# Substitutions in a minibinder against NusB

The binder covers a mostly helical surface of the bacterial transcription antitermination protein NusB. Aromatic and aliphatic side chains lie there among several glutamines, bordered by a loop carrying an asparagine and two glycines.

Target sequence: MPSKADPKTEAQAKTKAKPKAEASSSAPAKKRPRAKSKLPLAQRRKARTLIMQALYQWHISESDPLVIEAQFHEQNGGKIDWEYFAEVFLEIPKQQEILDHHISPLLDRELKSLDPVERALLYLGTFELANRIDVPYRVVINECVELAKTFGATESHKYINGVLDKLAVTLRPVEQASK

The binder has 68 residues and meets this surface mainly with its first two helices.

Starting sequence: QDDAEDAFFDLMMLAFKILAKNRELMKEFFEAFASGGFSEELFEEFAKHLDDENAEELKAAFRALFAQ

The two are predicted to dock like this:
């Protein structure tokens, strides 16, 4: 009684090999290169996280953005790109009508009814797409999607990605066309 | 050591992640934060909306930073 299932072909063989040897050598301290000043991506990424939280707070409390910025600066120390935080967070409320004009046509519901994390990320992403051409649009979208994965609902990151992809067509046409 | 700064950042991230889906609790969180403190009554209210694992994690992070 032969009855056979076909074996399946497989798809890929990705070698993964990432053994990392650690050398723990107790060299006498040469302290401090500029270890604390990793201004590049890590400090900016923390700043984006705090911008999202400050926008969330601004939405639910309607407090003065200057008061919110001061509270965040006072209560969070250390390795944060505070210039980026202040430049972005303080400008977004001033441009709320412009940002709403870009975002609202792409939604199938009212912007004010969105989850506050999603709304904050749409404001952040739209502002960066429109006003920070020094940041590549793929970086803007990826950073907002990662924040949505961490802080949003289960499917928020797909929603954020879809809306910001559409915004990039309008707000970054030169950069989008050369992809 | 400035693990306290990192621990505070981590507590804020954890609290925000847990509370982000409840606007009223998040509003209370920010109001308590702005007035300079939290109370155990507020943390008990947060715990009502968490599963046991998240509630325990939040309590542990709070104790590491604020309570002795």
């Amino acid at each position: 009684m032969p009855s056979k299932a076909d074996p399946k072909t497989e798809a890929q063989a990705k070698t993964k090999a990432k053994p990392k040897a650690e050398a723990s050598s107790s060299a006498p301290a040469k302290k401090r290169p500029r270890a604390k000043s990793k201004l590049p991506l890590a400090q900016r990424r923390k700043a984006r996280t705090l911008i999202m939280q400050a926008l969330y707070q601004w939405h639910i409390s309607e407090s003065d953005p200057l008061v919110i910025e001061a509270q965040f600066h006072e209560q969070n120390g250390g390795k944060i790109d505070w210039e980026y935080f202040a430049e972005v967070f303080l400008e977004i409320p001033k441009q709320q009508e412009i940002l709403d004009h870009h975002i609202s046509p792409l939604l199938d519901r009212e912007l004010k009814s969105l989850d506050p994390v999603e709304r904050a990320l749409l404001y952040l992403g739209t502002f960066e797409l429109a006003n920070r051409i020094d940041v590549p649009y793929r970086v803007v979208i990826n950073e907002c999607v990662e924040l949505a994965k961490t802080f949003g609902a289960t499917e928020s990151h797909k929603y954020i990605n879809g809306v910001l992809d559409k915004l990039a067509v309008t707000l970054r046409p030169v950069e989008q066309a050369s992809k | 050591q400035d693990d306290a700064e990192d621990a505070f950042f981590d507590l804020m991230m954890l609290a925000f992640k847990i509370l982000a889906k409840n606007r009223e609790l998040m509003k209370e969180f920010f109001e308590a934060f702005a007035s300079g403190g939290f109370s155990e009554e507020l943390f008990e209210e947060f715990a009502k909306h968490l599963d046991d694992e998240n509630a325990e994690e939040l309590k542990a992070a709070f104790r590491a930073l604020f309570a002795q």

All structures and binding effects here are computed, not measured. Each variant is built on the best design so far, the incumbent, and compared with it. Substitutions always refer to the binder.

## 1. F33R

Binder Phe33, in helix 2, rests against target Gln75. Is the F33R variant predicted to lose affinity?

No, it gains predicted affinity and becomes the incumbent. Arg33 still lies against Gln75 and adds hydrogen bonds to it through both side chain and backbone. A long side chain with a polar tip probably suits this glutamine better than a phenyl ring does.

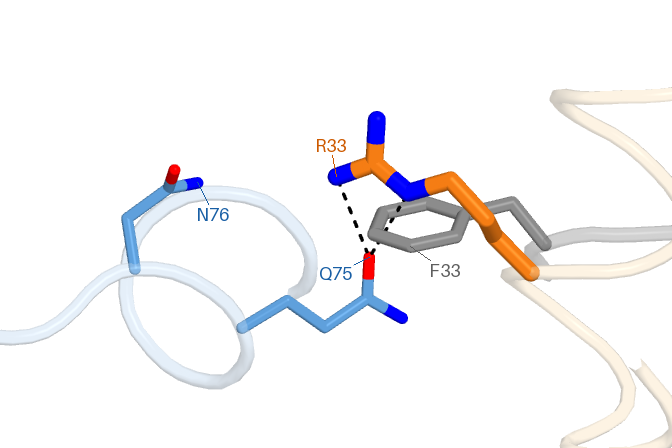
F33R beside target Gln75 and Asn76, with the old side chain gray, the new one orange and target residues blue. These views use one predicted model apiece and draw its polar contacts as dashes; the text goes by what most predictions agree on, which may be fewer bonds.

## 2. M12N

Say we engineer M12N into helix 1, where Met12 has no steady target contact. Gain, loss, or no real change in predicted binding?

Loss, so Met12 stays. Asn12 hydrogen-bonds to target Gln53 and Asn76, which leaves the result unexplained by contacts alone. Perhaps this short amide bonds with too poor a geometry to repay the cost of shedding water.

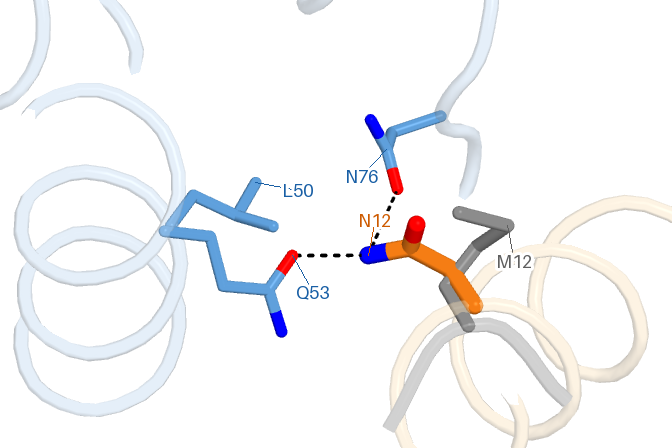
M12N with target Leu50, Gln53 and Asn76.

## 3. M26F

Binder Met26, in helix 2, lies against target Tyr56 and Ile60. Does M26F help or hurt?

It hurts predicted binding badly and is discarded. The binder cannot be placed reliably, so its new contacts are unknown. A rigid ring may not fit where flexible methionine does.

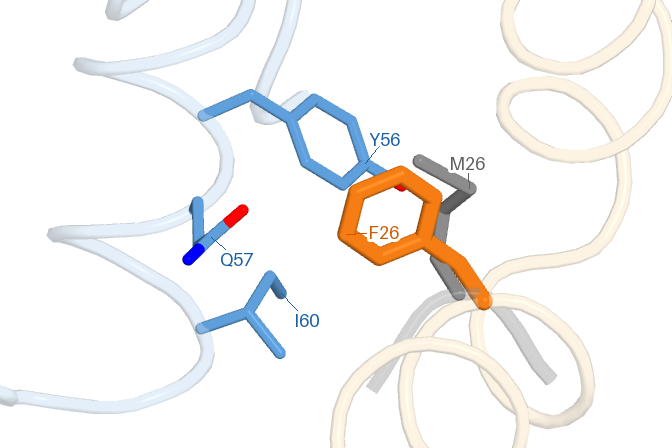
M26F with target Tyr56, Gln57 and Ile60.

## 4. F16T/K27R

Binder Phe16, in helix 1, nestles among target Met52, Gln53, Tyr56 and Phe151, while Lys27 in helix 2 grazes target Ile60. Is F16T/K27R expected to keep, gain or lose binding?

It is expected to lose a great deal, and the incumbent stands. No dependable complex emerges. Threonine probably leaves the aromatic pocket underfilled, though its effect cannot be separated from that of K27R.

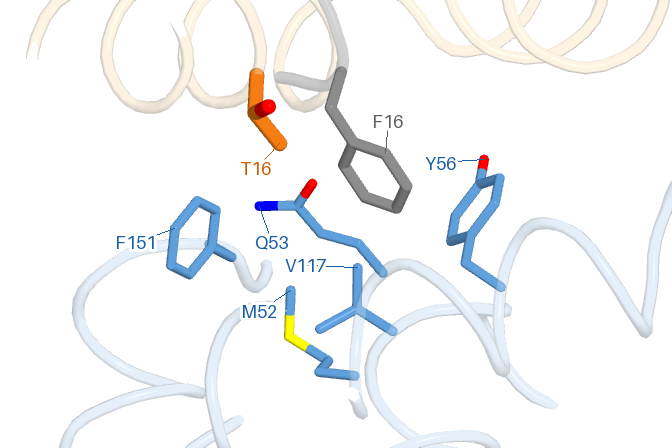
F16T with target Met52, Gln53, Tyr56, Val117 and Phe151.

## 5. F9N

Binder Phe9, in helix 1, contacts target Lys46, Leu50 and Ile80. What is your best estimate: does F9N strengthen, weaken or preserve binding?

It weakens binding, by the computed estimate, and is dropped. Asn9 finds no steady partner. Binder Met13, Phe16 and Lys17 also lose their respective contacts with target Thr49, Met52 and Phe151, although binder Arg33 gains target Phe72. The large ring seems to help seat the whole helix.

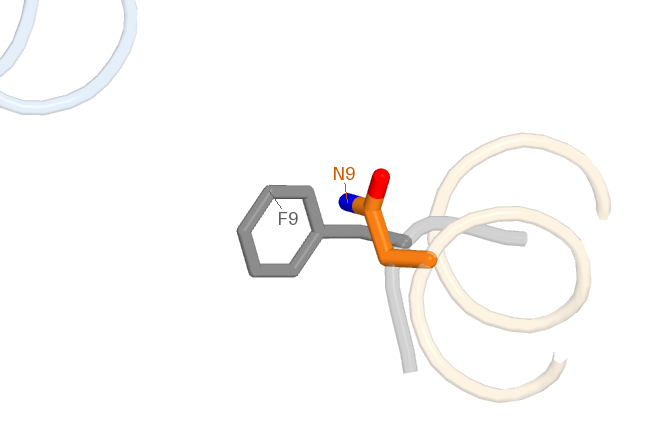
F9N, with the old binder laid onto the new pose and no target residue close enough to draw.

## 6. F16K

Consider F16K, which replaces the binder ring lodged among target Met52, Gln53, Tyr56 and Phe151. Does it raise, lower or preserve binding?

It lowers predicted binding sharply, so Phe16 stays. The model settles on no reliable arrangement. This substitution isolates position 16, and the likely cost is losing aromatic packing while bringing a charge into a largely nonpolar pocket.

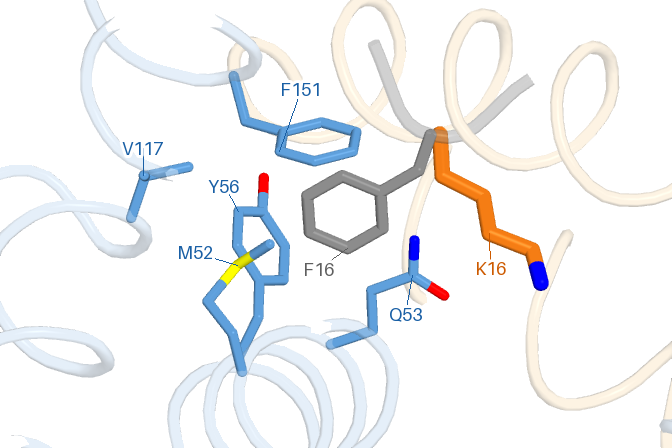
F16K laid onto the earlier design's pose, with target Met52, Gln53, Tyr56, Val117 and Phe151.

## 7. F8L/L19V/R23N

In binder helix 1, Phe8 brushes target Gln75 and Leu19 brushes target Tyr56. In helix 2, Arg23 rests on target Pro116. Does the F8L/L19V/R23N variant lose affinity?

Yes, much predicted affinity is lost, and none of the three is kept. There is no trustworthy pose to inspect. Shortening three side chains may remove support around the main contacts, but no single one can be blamed.

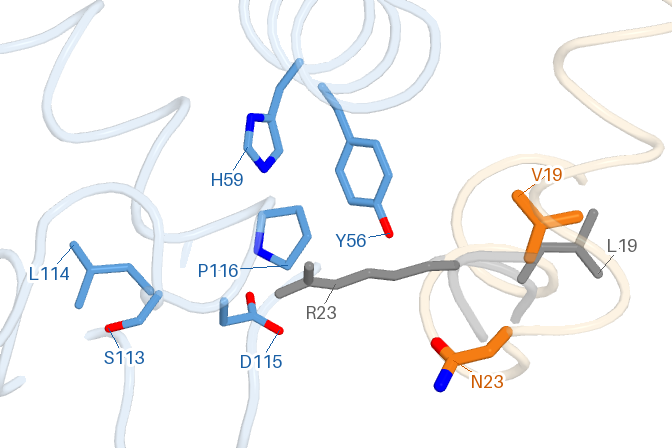
R23N and L19V with target residues including Tyr56, His59, Asp115 and Pro116.

## 8. F16Y/F30I

Binder Phe16 touches target Met52, Gln53, Tyr56 and Phe151, and Phe30 in helix 2 covers target Tyr56, Gln57 and Ile60. Say we introduce F16Y/F30I. Gain, loss, or no real change in binding?

A large predicted loss, and the incumbent remains. The binder shifts, and Tyr16 retains only Gln53 and Phe151. Ile30 keeps its predecessor's partners, and binder Arg33 picks up target Phe72. The added hydroxyl may crowd the pocket, or isoleucine may cover its patch less fully than a ring.

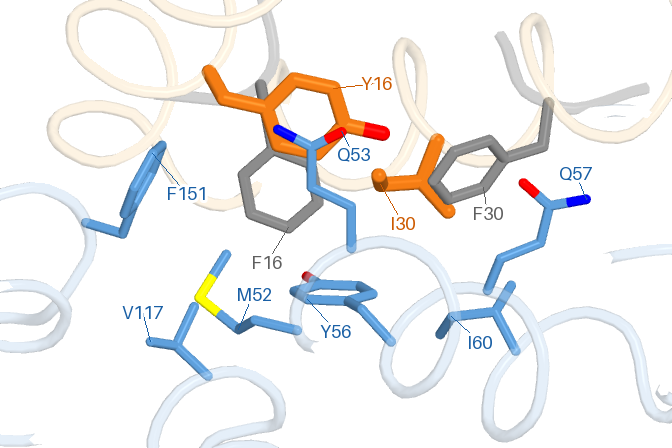
F16Y/F30I with target residues including Gln53, Tyr56, Gln57, Ile60 and Phe151.

## 9. R23Y

Binder Arg23, early in helix 2, leans on target Pro116. Does R23Y help or hurt?

Neither: predicted binding is about the same, and Arg23 stays. Tyr23 also lies against Pro116, suggesting that either large side chain can cover the proline. The pose shifts, with binder Ala34 reaching target Gln71. Binder Arg33 trades a hydrogen bond to target Gln75 for one to Gln53 and also touches Phe72.

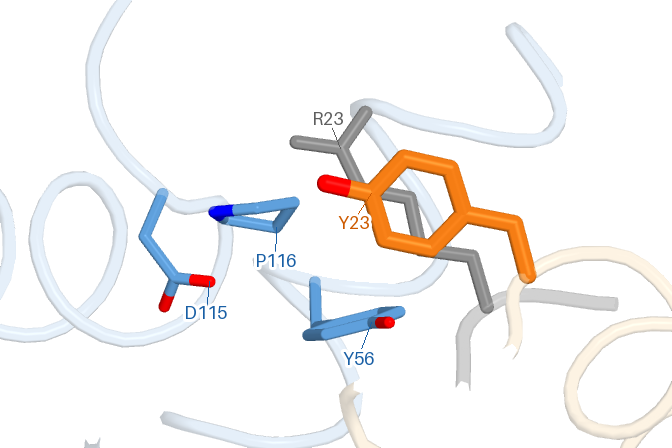
R23Y with target Tyr56, Asp115 and Pro116, the old binder laid onto the new pose.

## 10. F16L/F30L/R33I

Binder Phe16 and Phe30 pack around target Tyr56 and its neighbors, and binder Arg33 hydrogen-bonds to target Gln75. Should we expect F16L/F30L/R33I to keep, gain or lose binding?

It is predicted to lose heavily and is set aside. No convincing bound structure results. Leucines probably replace broad rings poorly, and isoleucine's side chain cannot hydrogen-bond, but each substitution's share is unknown.

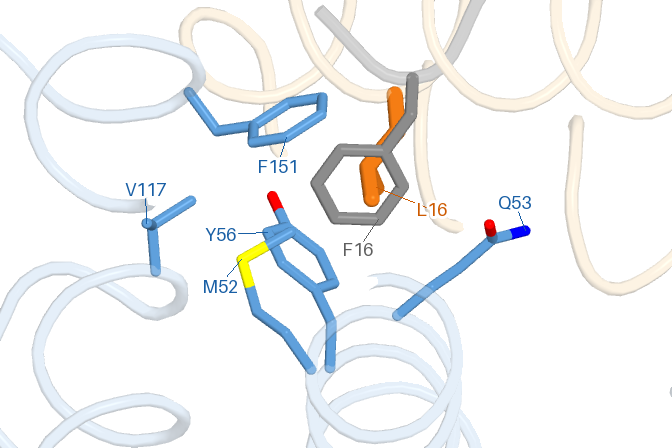
F16L with target Met52, Gln53, Tyr56, Val117 and Phe151.

## 11. E5L/F9L/R23L

Binder Glu5, in helix 1, lies along target Gly77 and Gly78, hydrogen-bonding to the latter's backbone. Binder Phe9 meets target Lys46, Leu50 and Ile80, and binder Arg23 meets target Pro116. Would you estimate that E5L/F9L/R23L strengthens, weakens or preserves binding?

It weakens modelled binding and is not kept. Leu5 retains only Gly77. Leu9 merely skims target Leu50, Asn76 and Gly77, as Leu23 does target Tyr56, Ile60 and Pro116. Binder Met12 and Arg33 both gain target Phe72, apparently too little to offset looser packing and the lost hydrogen bond.

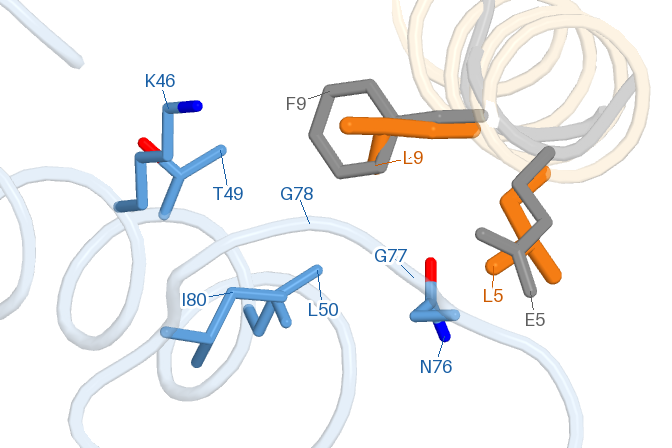
F9L and E5L with target residues including Lys46, Leu50, Gly77, Gly78 and Ile80.

## 12. M26W

Consider M26W, at the binder methionine that touches target Tyr56 and Ile60. Does it raise, lower or preserve binding?

It lowers predicted binding greatly, and Met26 stays. The binder's placement becomes uncertain. Together with M26F, this suggests a space that admits a slender, flexible chain but not an aromatic ring.

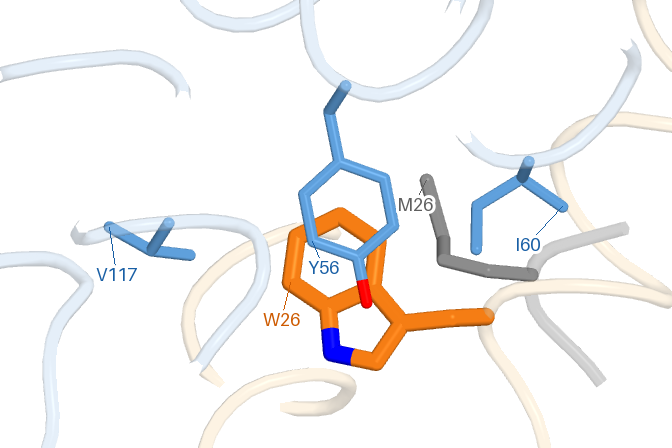
M26W with target Tyr56, Ile60 and Val117.

## 13. M13N

Binder Met13, in helix 1, sits against target Thr49, Gln53 and Phe151. Does the M13N variant lose affinity?

No, it gains predicted affinity, and M13N joins F33R in the incumbent. Asn13 keeps the Phe151 contact and hydrogen-bonds to Gln53, while binder Phe9 takes over Thr49. Pairing one amide with another probably suits this spot. The same exchange at position 12 fared worse, so placement seems to matter as much as chemistry.

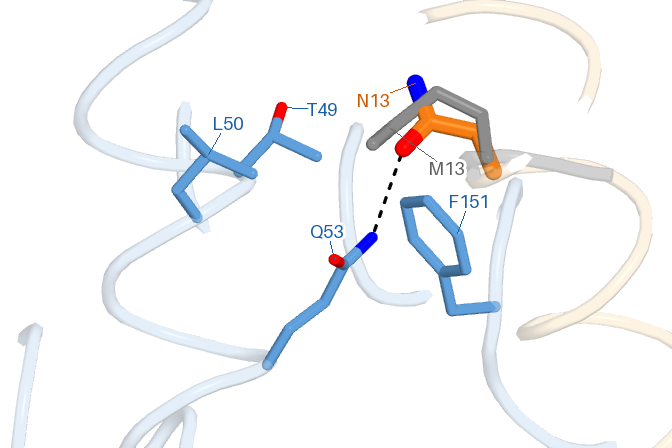
M13N with target Thr49, Leu50, Gln53 and Phe151.

## 14. E5K/F9Y/M12Q

Binder Glu5 touches target Gly77 and hydrogen-bonds to the Gly78 backbone. Binder Phe9 now meets target Lys46, Thr49 and Leu50, and binder Met12 has no steady partner. Say we build E5K/F9Y/M12Q into helix 1. Gain, loss, or no real change in binding?

A predicted gain, and all three carry forward. Lys5 runs along target Gln75, Asn76 and Gly77, hydrogen-bonding to the Glu74 backbone and, backbone to backbone, with Gly77. Tyr9 contacts target Lys46, Leu50, Asn76 and Ile80. Gln12 hydrogen-bonds to target Gln53 and Asn76 and rests on Phe72.

Elsewhere, binder Phe8 settles onto target Gln75 and Asn76, and binder Phe16 loses target Met52. Binder Asp6 exchanges its salt bridge with target Lys46 for a hydrogen bond to the Gly78 backbone. Glutamine, one carbon longer than the earlier Asn12, may reach the same partners more comfortably, but no substitution can be credited alone.

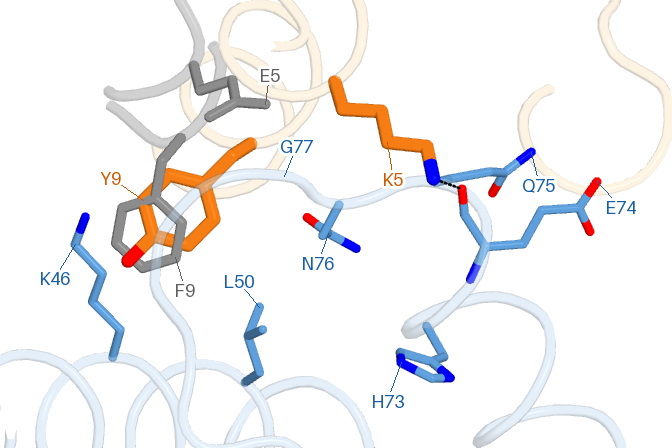
F9Y and E5K with target residues including Lys46, Leu50, Glu74, Asn76 and Gly77.

## 15. D6E/I18F

In binder helix 1, Asp6 hydrogen-bonds to the backbone of target Gly78, and Ile18 makes no lasting target contact. Does D6E/I18F help or hurt?

It helps predicted binding, and the variant becomes the incumbent. Glu6 rests against Gly78 without the hydrogen bond, Phe18 has no steady target partner, and binder Lys17 loses a contact with target Thr150. These contacts do not explain the gain. Glutamate's greater tendency to form helices could contribute, but neither substitution is tested alone.

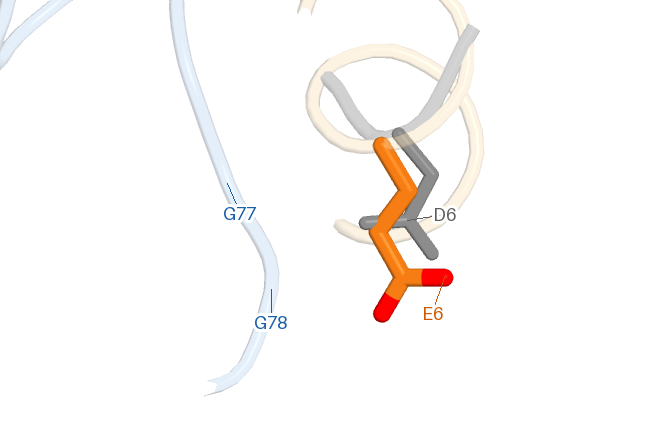
D6E with target Gly77 and Gly78.

## What this target wants from a binder

The best design is E5K/D6E/F9Y/M12Q/M13N/I18F/F33R. It is predicted to bind far better than the starting design, and its interface is modelled with confidence.

Final sequence: QDDAKEAFYDLQNLAFKFLAKNRELMKEFFEARASGGFSEELFEEFAKHLDDENAEELKAAFRALFAQ

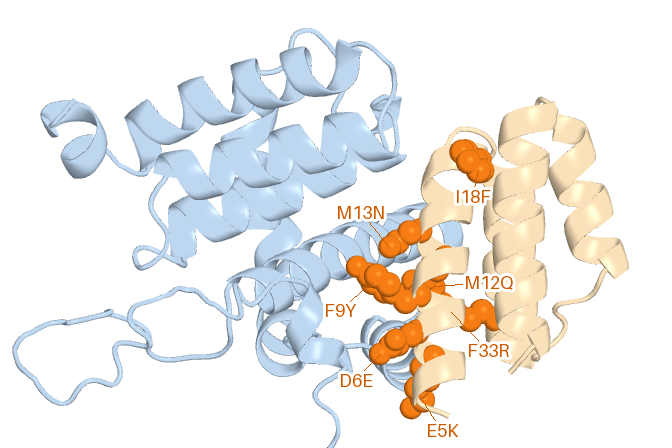
The whole final complex, with the target pale blue, the binder pale orange and side chains that differ from the start as orange spheres.

The predictions favor a nonpolar center of binder Phe16, Met26 and Phe30 around target Tyr56, extending to target Ile60 and Phe151. Position 16 does best with phenylalanine and position 26 with flexible methionine. Phe30 is worth keeping, although it is only ever changed alongside Phe16. An aromatic ring at binder position 9 appears to give a second anchor against target Lys46, Leu50 and Ile80, while position 23 accepts arginine or tyrosine against target Pro116.

Around these anchors, the predictions favor polar side chains that reach the target's amides and exposed backbone. Binder Asn13 and Arg33 each improve predicted binding as single substitutions. In the final complex, Asn13 hydrogen-bonds to target Gln53, and Arg33 to target Gln57 and Gln71 while lying against Phe72 and Gln75. Binder Lys5, Tyr9 and Gln12 are supported only as a group, as are Glu6 and Phe18.

The predictions disfavor aromatic bulk at binder position 26, lysine at 16 and asparagine at 9 or 12. They also disfavor every tested combination that trades an interface phenylalanine for a smaller side chain.